User: What surface does this binder cover on the beta subunit of bacterial DNA polymerase III?

Target: MIELIKGNLDKIAALCRRFGVGRLEVFGSAAHGSFDPIRSDVDFLVEFLPGQAMGPWLGNYFDFKAALEELLNRRVDLVMPRAMKNPYFIAEVNRSRTQVYAA

Starting binder: NRWRRELARLIRAALEDQMDEEEILEEAERVADEIEAAGEGDEPGAISARNFRQQGRAILQFREADPEELRRNLAFLQ

This is the structural model for those sequences.
């Protein structure tokens, strides 16, 4: 995974605890590809802890996303593993997905 | 407020299979355009056009991954 993620593992873990994230993984170019600092978002797979409420406007989901974007100074995409349906995409994600945090 | 009702309607449509994936995304875009057209000056706080577009994608993910959380979110918006 890229140094941007490795250098912030403790801060990312603190955000995961605050927002009730049970598991966070990075995939795509930030995991082990050619990361383009201009074009590349950081892609995460997120699983929230059972019972973690999102609140109005799915606020917990979007506040976590925004906190990661502020920390990493770039756009972040969040994907929930159980929502993935395209087998081509699933296979691609599985080739690079790398654990960043586990509760 | 109006945008809260629009979001609740979209969540309900997704949960009740009234709209497919493409329809949900198109409807989120349409409402986002209305927010931009109506939102002059500041919309400090919860919902922007950008956020509403992102809500459509999030709703689709939660419908698959945690539909009970969507039902709880709908209850908050009532």
């Amino acid at each position: 995974m890229i140094e941007l993620i490795k250098g912030n593992l403790d801060k990312i873990a603190a955000l995961c605890r605050r927002f009730g994230v049970g598991r966070l993984e990075v995939f795509g170019s930030a995991a082990h590809g050619s990361f383009d600092p201009i074009r590349s978002d950081v892609d995460f797979l997120v699983e929230f802890l059972p019972g973690q409420a999102m609140g109005p406007w799915l606020g917990n989901y979007f506040d976590f996303k925004a906190a990661l974007e502020e920390l990493l100074n770039r756009r972040v995409d969040l994907v929930m593993p159980r929502a993935m349906k395209n087998p081509y995409f699933i296979a691609e994600v599985n080739r690079s997905r790398t654990q960043v945090y586990a509760a | 407020n109006r945008w809260r009702r629009e979001l609740a309607r979209l969540i309900r449509a997704a949960l009740e299979d009234q709209m497919d994936e493409e329809e949900i995304l198109e409807e989120a875009e349409r409402v986002a355009d209305e927010i931009e057209a109506a939102g002059e000056g500041d919309e400090p706080g919860a919902i922007s056009a950008r956020n509403f577009r992102q809500q459509g994608r999030a709703i689709l993910q939660f419908r698959e991954a945690d539909p009970e959380e969507l039902r709880r979110n709908l209850a908050f918006l009532q």

Model: It covers a hydrophobic patch formed by the target's M54, W57, L58, Y61, F62 and M80, bordered by exposed backbone and charged residues. All structures and binding changes here are computed, with no measurement to confirm them.

User: The starting binder is our incumbent. Would L7Y with F62R be preferred? Binder L7 touches target W57, and binder F62 sits against target M54, L58, Y61 and M80.

Model: No, the incumbent is predicted to bind far better. The variant has no reliable pose, plausibly because arginine brings charge into a hydrophobic pocket.

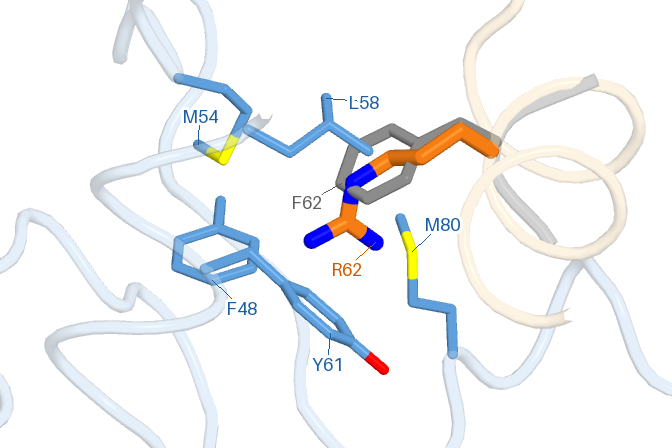
F62R overlaid on the incumbent's pose, with the old side chain gray, the new orange, and target M54, L58, Y61 and M80 blue. Each close-up shows one of several predicted models, with close polar atoms joined by dashes; some don't hold up in repeat predictions, and the text doesn't count them.

User: Does Q55Y with N73I hurt binding? Q55 hydrogen-bonds to target W57's backbone and touches target F62; N73 bonds to target G55's backbone and touches L58.

Model: Yes, predicted binding suffers. Tyrosine keeps its bond and adds packing, but isoleucine only packs, on target P56 and L58. The lost backbone bond may be the cost.

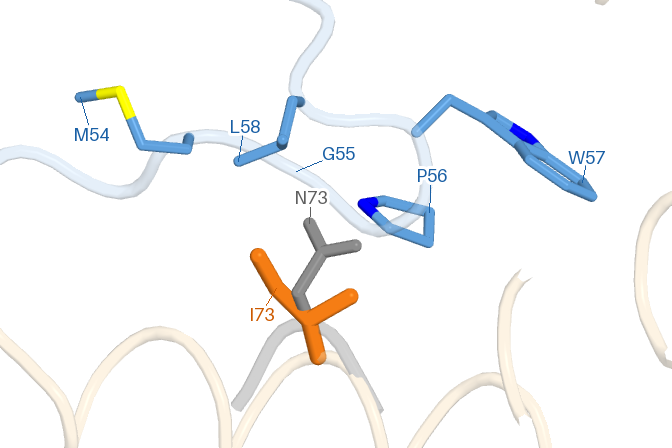
N73I beside target G55, P56 and L58.

User: Is A58L with N73I a gain or a loss? A58, in helix 3, lies against target Y61 and F62.

Model: A large predicted loss, with no dependable pose. Since N73I retained a pose before, leucine may be too bulky here.

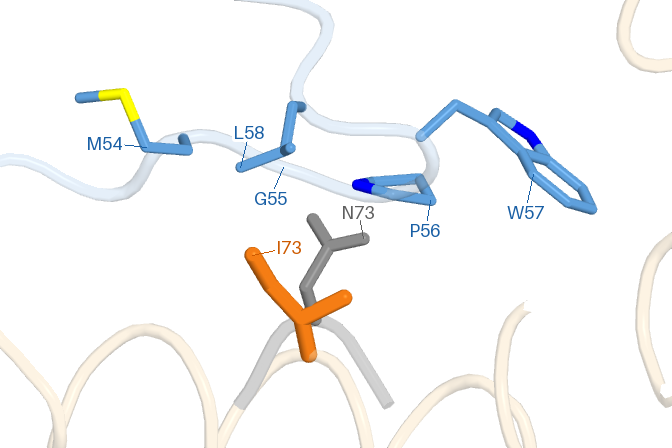
N73I near target G55, W57 and L58.

User: Would I47V, F62M and F76Q be preferred? I47 touches target W57, F62 fills the pocket, and F76 rests on target G55 and P56.

Model: No, the prediction favors the incumbent. Valine keeps its contact, methionine misses target Y61, and glutamine only grazes the loop. Thinner packing probably matters.

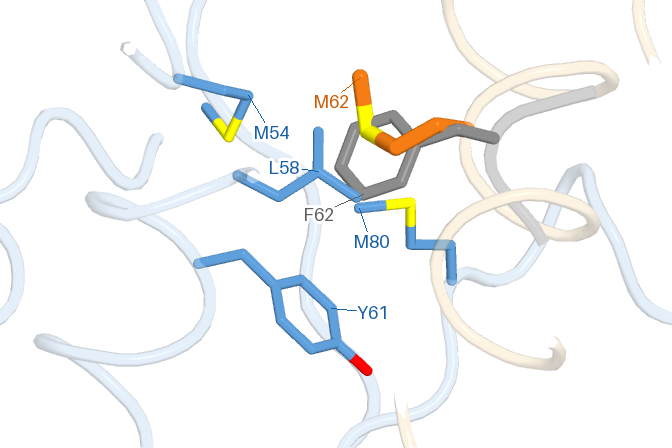
F62M among target M54, L58, Y61 and M80.

User: Do L7K, E64D and F76Y hurt? L7 touches target W57, E64 target A83 and K85, and F76 target G55 and P56.

Model: Yes, modelled binding weakens. Aspartate forms a salt bridge with target K85, while tyrosine loses G55. Lysine still meets W57, but may suit that ring less well.

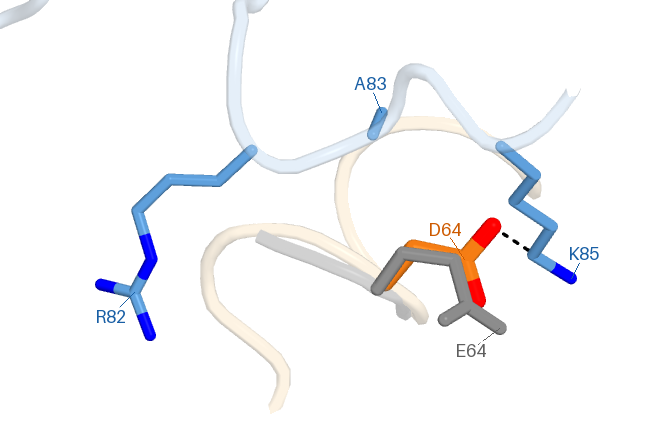
E64D beside target A83 and K85.

User: Gain or loss for L7A, A65F and E69M? L7 touches target W57, A65 meets target M80 and R82, and E69 touches target A53 and bonds to M54's backbone.

Model: A large computed loss, without a credible pose. Crowding by phenylalanine or removal of the hydrogen bond could contribute.

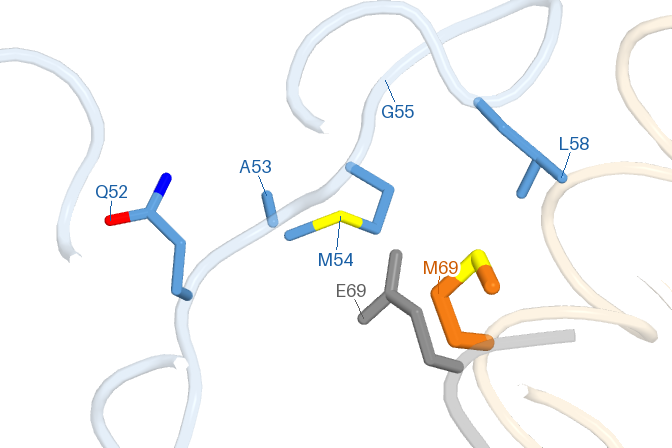
E69M near target A53 and M54.

User: Would R4F, Q61Y and F76L be preferred? R4 touches target W57 and F76 the loop; Q61 bonds to target Y61 and the L78 and M80 backbone.

Model: No, the incumbent is expected to bind far better. Packing survives at all three positions, but tyrosine makes none of those bonds. Its bulk may fit poorly.

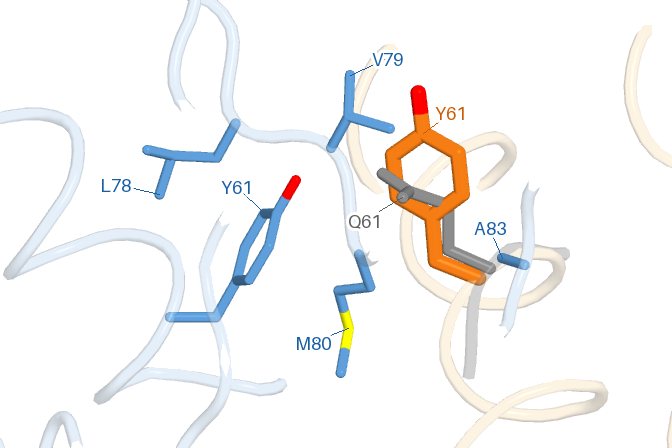
Q61Y beside target Y61, L78 and M80.

User: Do I47V, A58K and A65N hurt? The old residues touch target W57, Y61 and F62, and M80 and R82, respectively.

Model: Yes, badly, in the prediction, and no pose is trustworthy. Replacing both alanines with larger polar residues may prevent close approach.

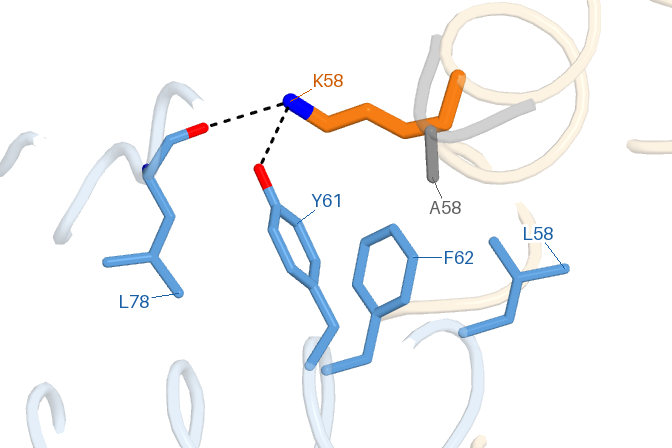
A58K facing target Y61 and F62.

User: Gain or loss for W3Y, A58E and N73V? W3 grazes target W57, A58 meets the aromatic pair, and N73 bonds to target G55.

Model: A large predicted loss, with the pose uncertain. Binder position 58 again seems short of room, and valine's side chain cannot hydrogen-bond.

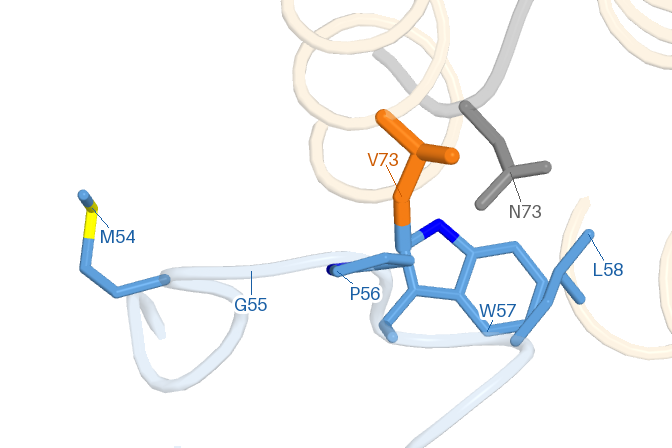
N73V beside target G55 and L58.

User: Would A46V with E69D be preferred? A46 has no steady contact; E69 touches target A53 and bonds to M54.

Model: No, the incumbent is predicted to bind much better. Valine makes no lasting contact, and aspartate only packs on target M54. It may be too short to bond, though valine could also disturb its own loop.

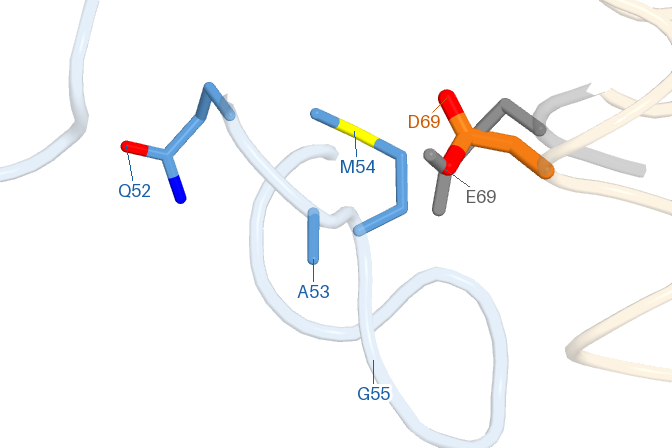
E69D near target A53 and M54.

User: Does Q54E with N73Q hurt? Q54 touches target F62; N73 bonds to target G55 and touches L58.

Model: No, it is predicted to help, and this variant becomes the incumbent. Glutamate adds salt bridges to target K65 and R75, while the longer glutamine reaches the backbone of target G55, W57 and L58. Either could explain the gain.

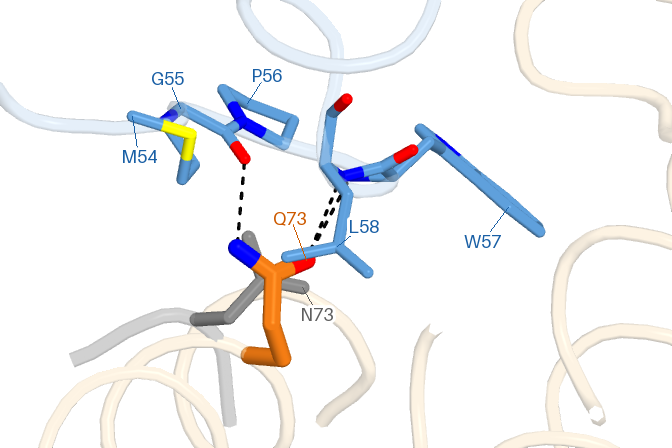
N73Q along target G55, W57 and L58.

User: Gain or loss for W3Y, L7Y and E69Q? W3 now has no steady contact, L7 touches target W57, and E69 only packs on target M54.

Model: A predicted gain, so all three carry forward. Binder Y7 packs on target W57, which Y3 grazes, and Q69 bonds to the target's Q52 and M54 backbone. An amide can donate hydrogen bonds as well as accept them, which may suit this loop.

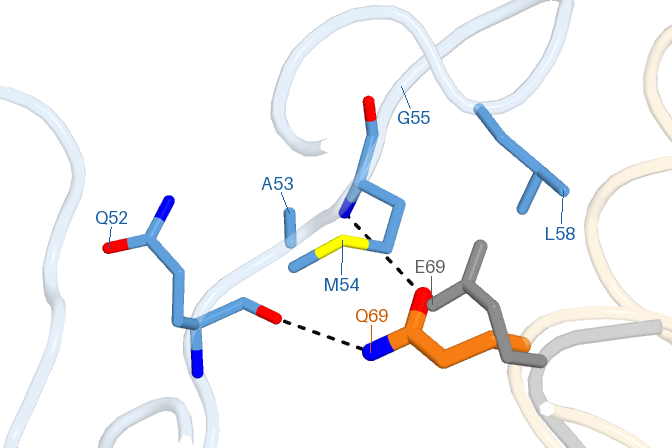
E69Q beside target Q52 and M54.

User: Would R4D, F62V and R63Q be preferred? R4 grazes target W57, F62 fills the pocket, and R63 sits near target K85's like charge.

Model: No, the prediction strongly favors the incumbent. Aspartate touches target W57 and the charge clash disappears, but valine reaches only target L58, probably leaving the pocket underfilled.

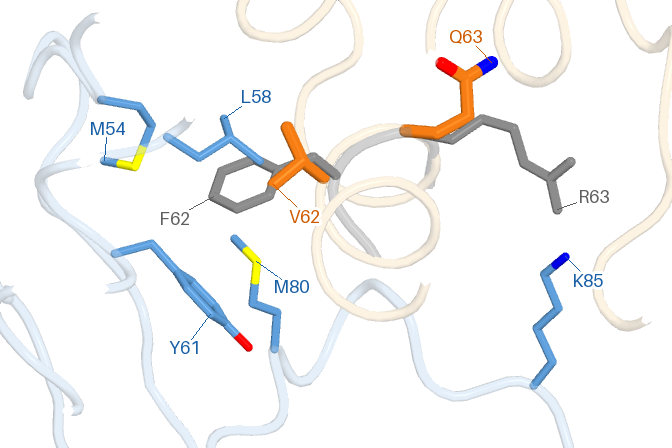
F62V and R63Q with target M54, L58, Y61, M80 and K85.

User: Does Q61E with E64I hurt? Q61 bonds to target Y61, L78 and M80; E64 now salt-bridges target K85.

Model: No, it is essentially neutral in the prediction, so the incumbent stays. Glutamate keeps only the Y61 bond, and isoleucine packs on target A83 and K85. The lost polar contacts seem dispensable, or packing offsets them.

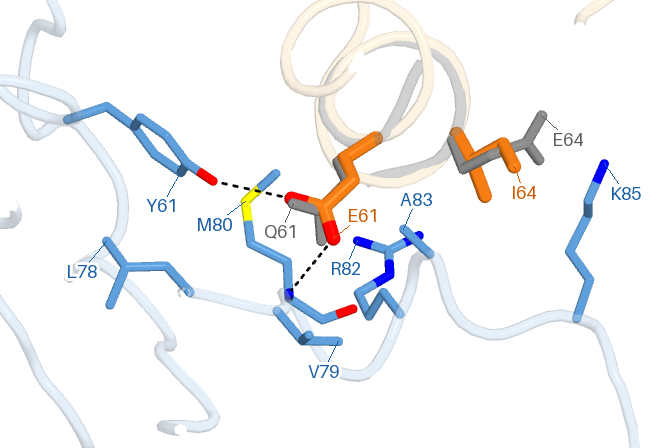
Q61E and E64I near target Y61, M80, A83 and K85.

User: Gain or loss for Q18L, F52M and Q55I? Q18 and F52 lack steady contacts; Q55 bonds to target W57's backbone and touches target F62.

Model: A computed gain, making this the incumbent. Leucine has no steady contact, methionine reaches target W57, and isoleucine packs on target W57 and F62. Binder R57 also gains a bond to target L78's backbone. Better hydrophobic coverage probably outweighs the bonds lost at binder positions 55 and 69.

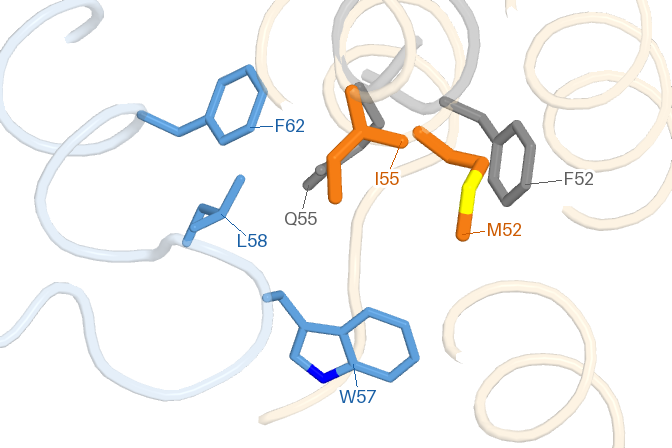
Q55I and F52M against target W57 and F62.

User: Would E21D, E54I and R57Y be preferred? The old residues salt-bridge target K85, K65 and D77, respectively, and R57 also bonds to L78.

Model: No, the incumbent is expected to bind better. Aspartate keeps its bridge, but isoleucine only packs and tyrosine barely reaches the target. Losing two charge pairs is the likely cost.

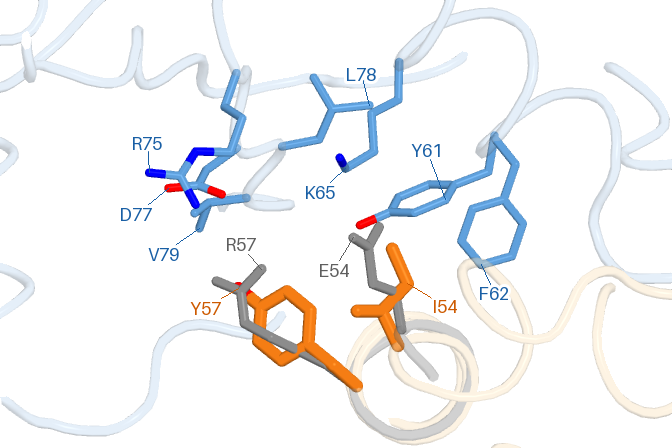
E54I and R57Y near target K65, D77 and L78.

User: Does N51R with Q61D hurt? N51 touches target F62, and Q61 bonds to target Y61, L78 and M80.

Model: Yes, predicted binding suffers. Arginine adds a bridge to target D63, but aspartate touches only A83, and binder R57 loses its backbone bond. A short carboxylate may sit poorly here.

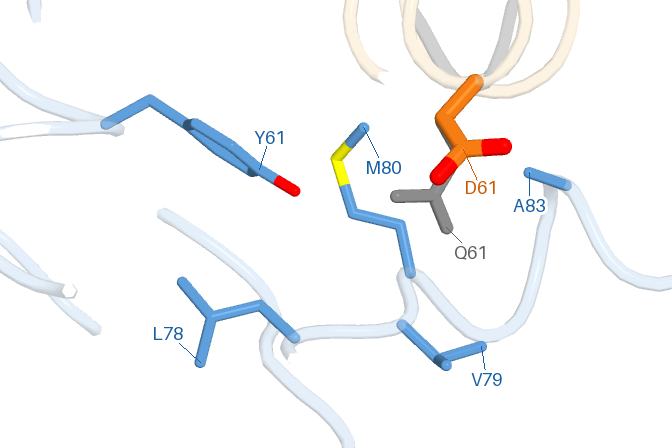
Q61D near target Y61, M80 and A83.

User: Gain or loss for Y7F, Q61S and F76D? Y7 touches target W57, Q61 makes those same bonds, and F76 touches target P56.

Model: Neither, a predicted wash, so the incumbent stays. Phenylalanine keeps its contact, serine grazes target M80 and A83, and aspartate loses touch. Binder Q69 regains a backbone bond while R57 and Q73 each lose one. The contacts don't explain this tolerance, but binder Q61's bonds look optional.

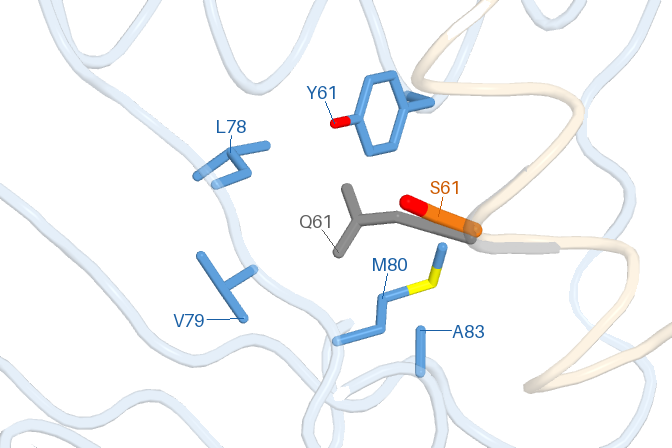
Q61S near target M80 and A83.

User: Would R4Y, Y7Q and E54M be preferred? R4 and Y7 touch target W57; E54 salt-bridges target K65.

Model: No, the incumbent is predicted to bind far better. All three still pack, but the bridge and binder R57's backbone bond disappear. The missing charge pair and the lost ring at binder position 7 may both matter.

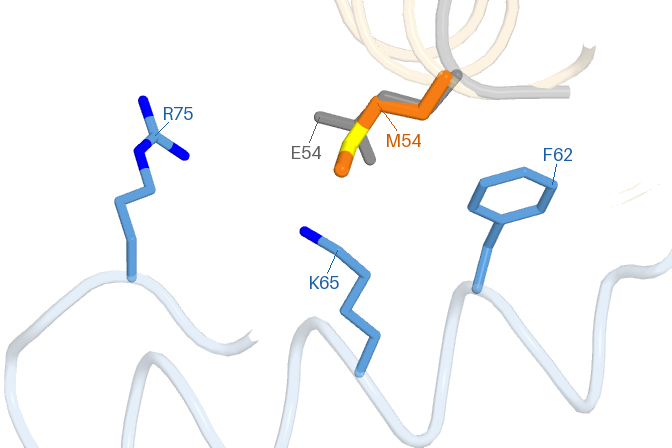
E54M beside target F62 and K65.

User: Which design is best overall?

Model: The incumbent, carrying W3Y, L7Y, Q18L, F52M, Q54E, Q55I, E69Q and N73Q. It has a confidently modelled interface and is predicted to bind far better than the start.

Final binder: NRYRREYARLIRAALEDLMDEEEILEEAERVADEIEAAGEGDEPGAISARNMREIGRAILQFREADPEQLRRQLAFLQ

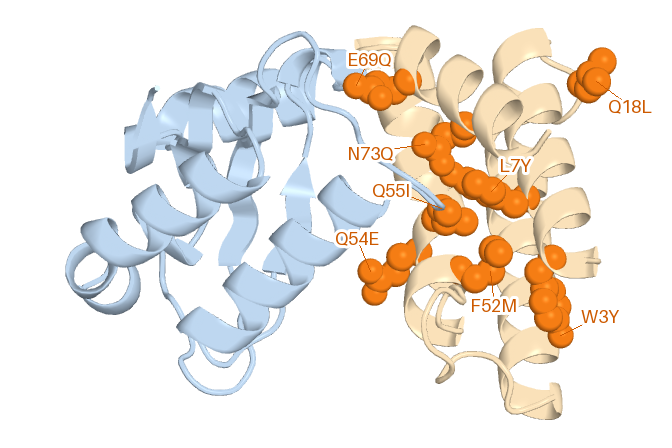
The final complex, target pale blue and binder pale orange, with changed side chains as orange spheres.

User: What does this target want from a binder?

Model: Mutations came in groups, so individual roles are inferred. The predictions favor binder F62 filling the hydrophobic pocket, a small A58 against the target's aromatic pair, and probably a small A65. Around target W57, they favor an aromatic at binder position 7 and hydrophobic M52 and I55. At the edges, they favor binder Q69 and Q73 bonding to loop backbone, with E54 and R57 pairing with target K65 and D77.

Binder positions 61, 64 and 76 tolerate some changes, though variants with tyrosine or aspartate at 61 fare worse. The predictions argue against enlarging 58, shrinking or charging 62, and putting hydrophobic side chains at 54, 69 or 73.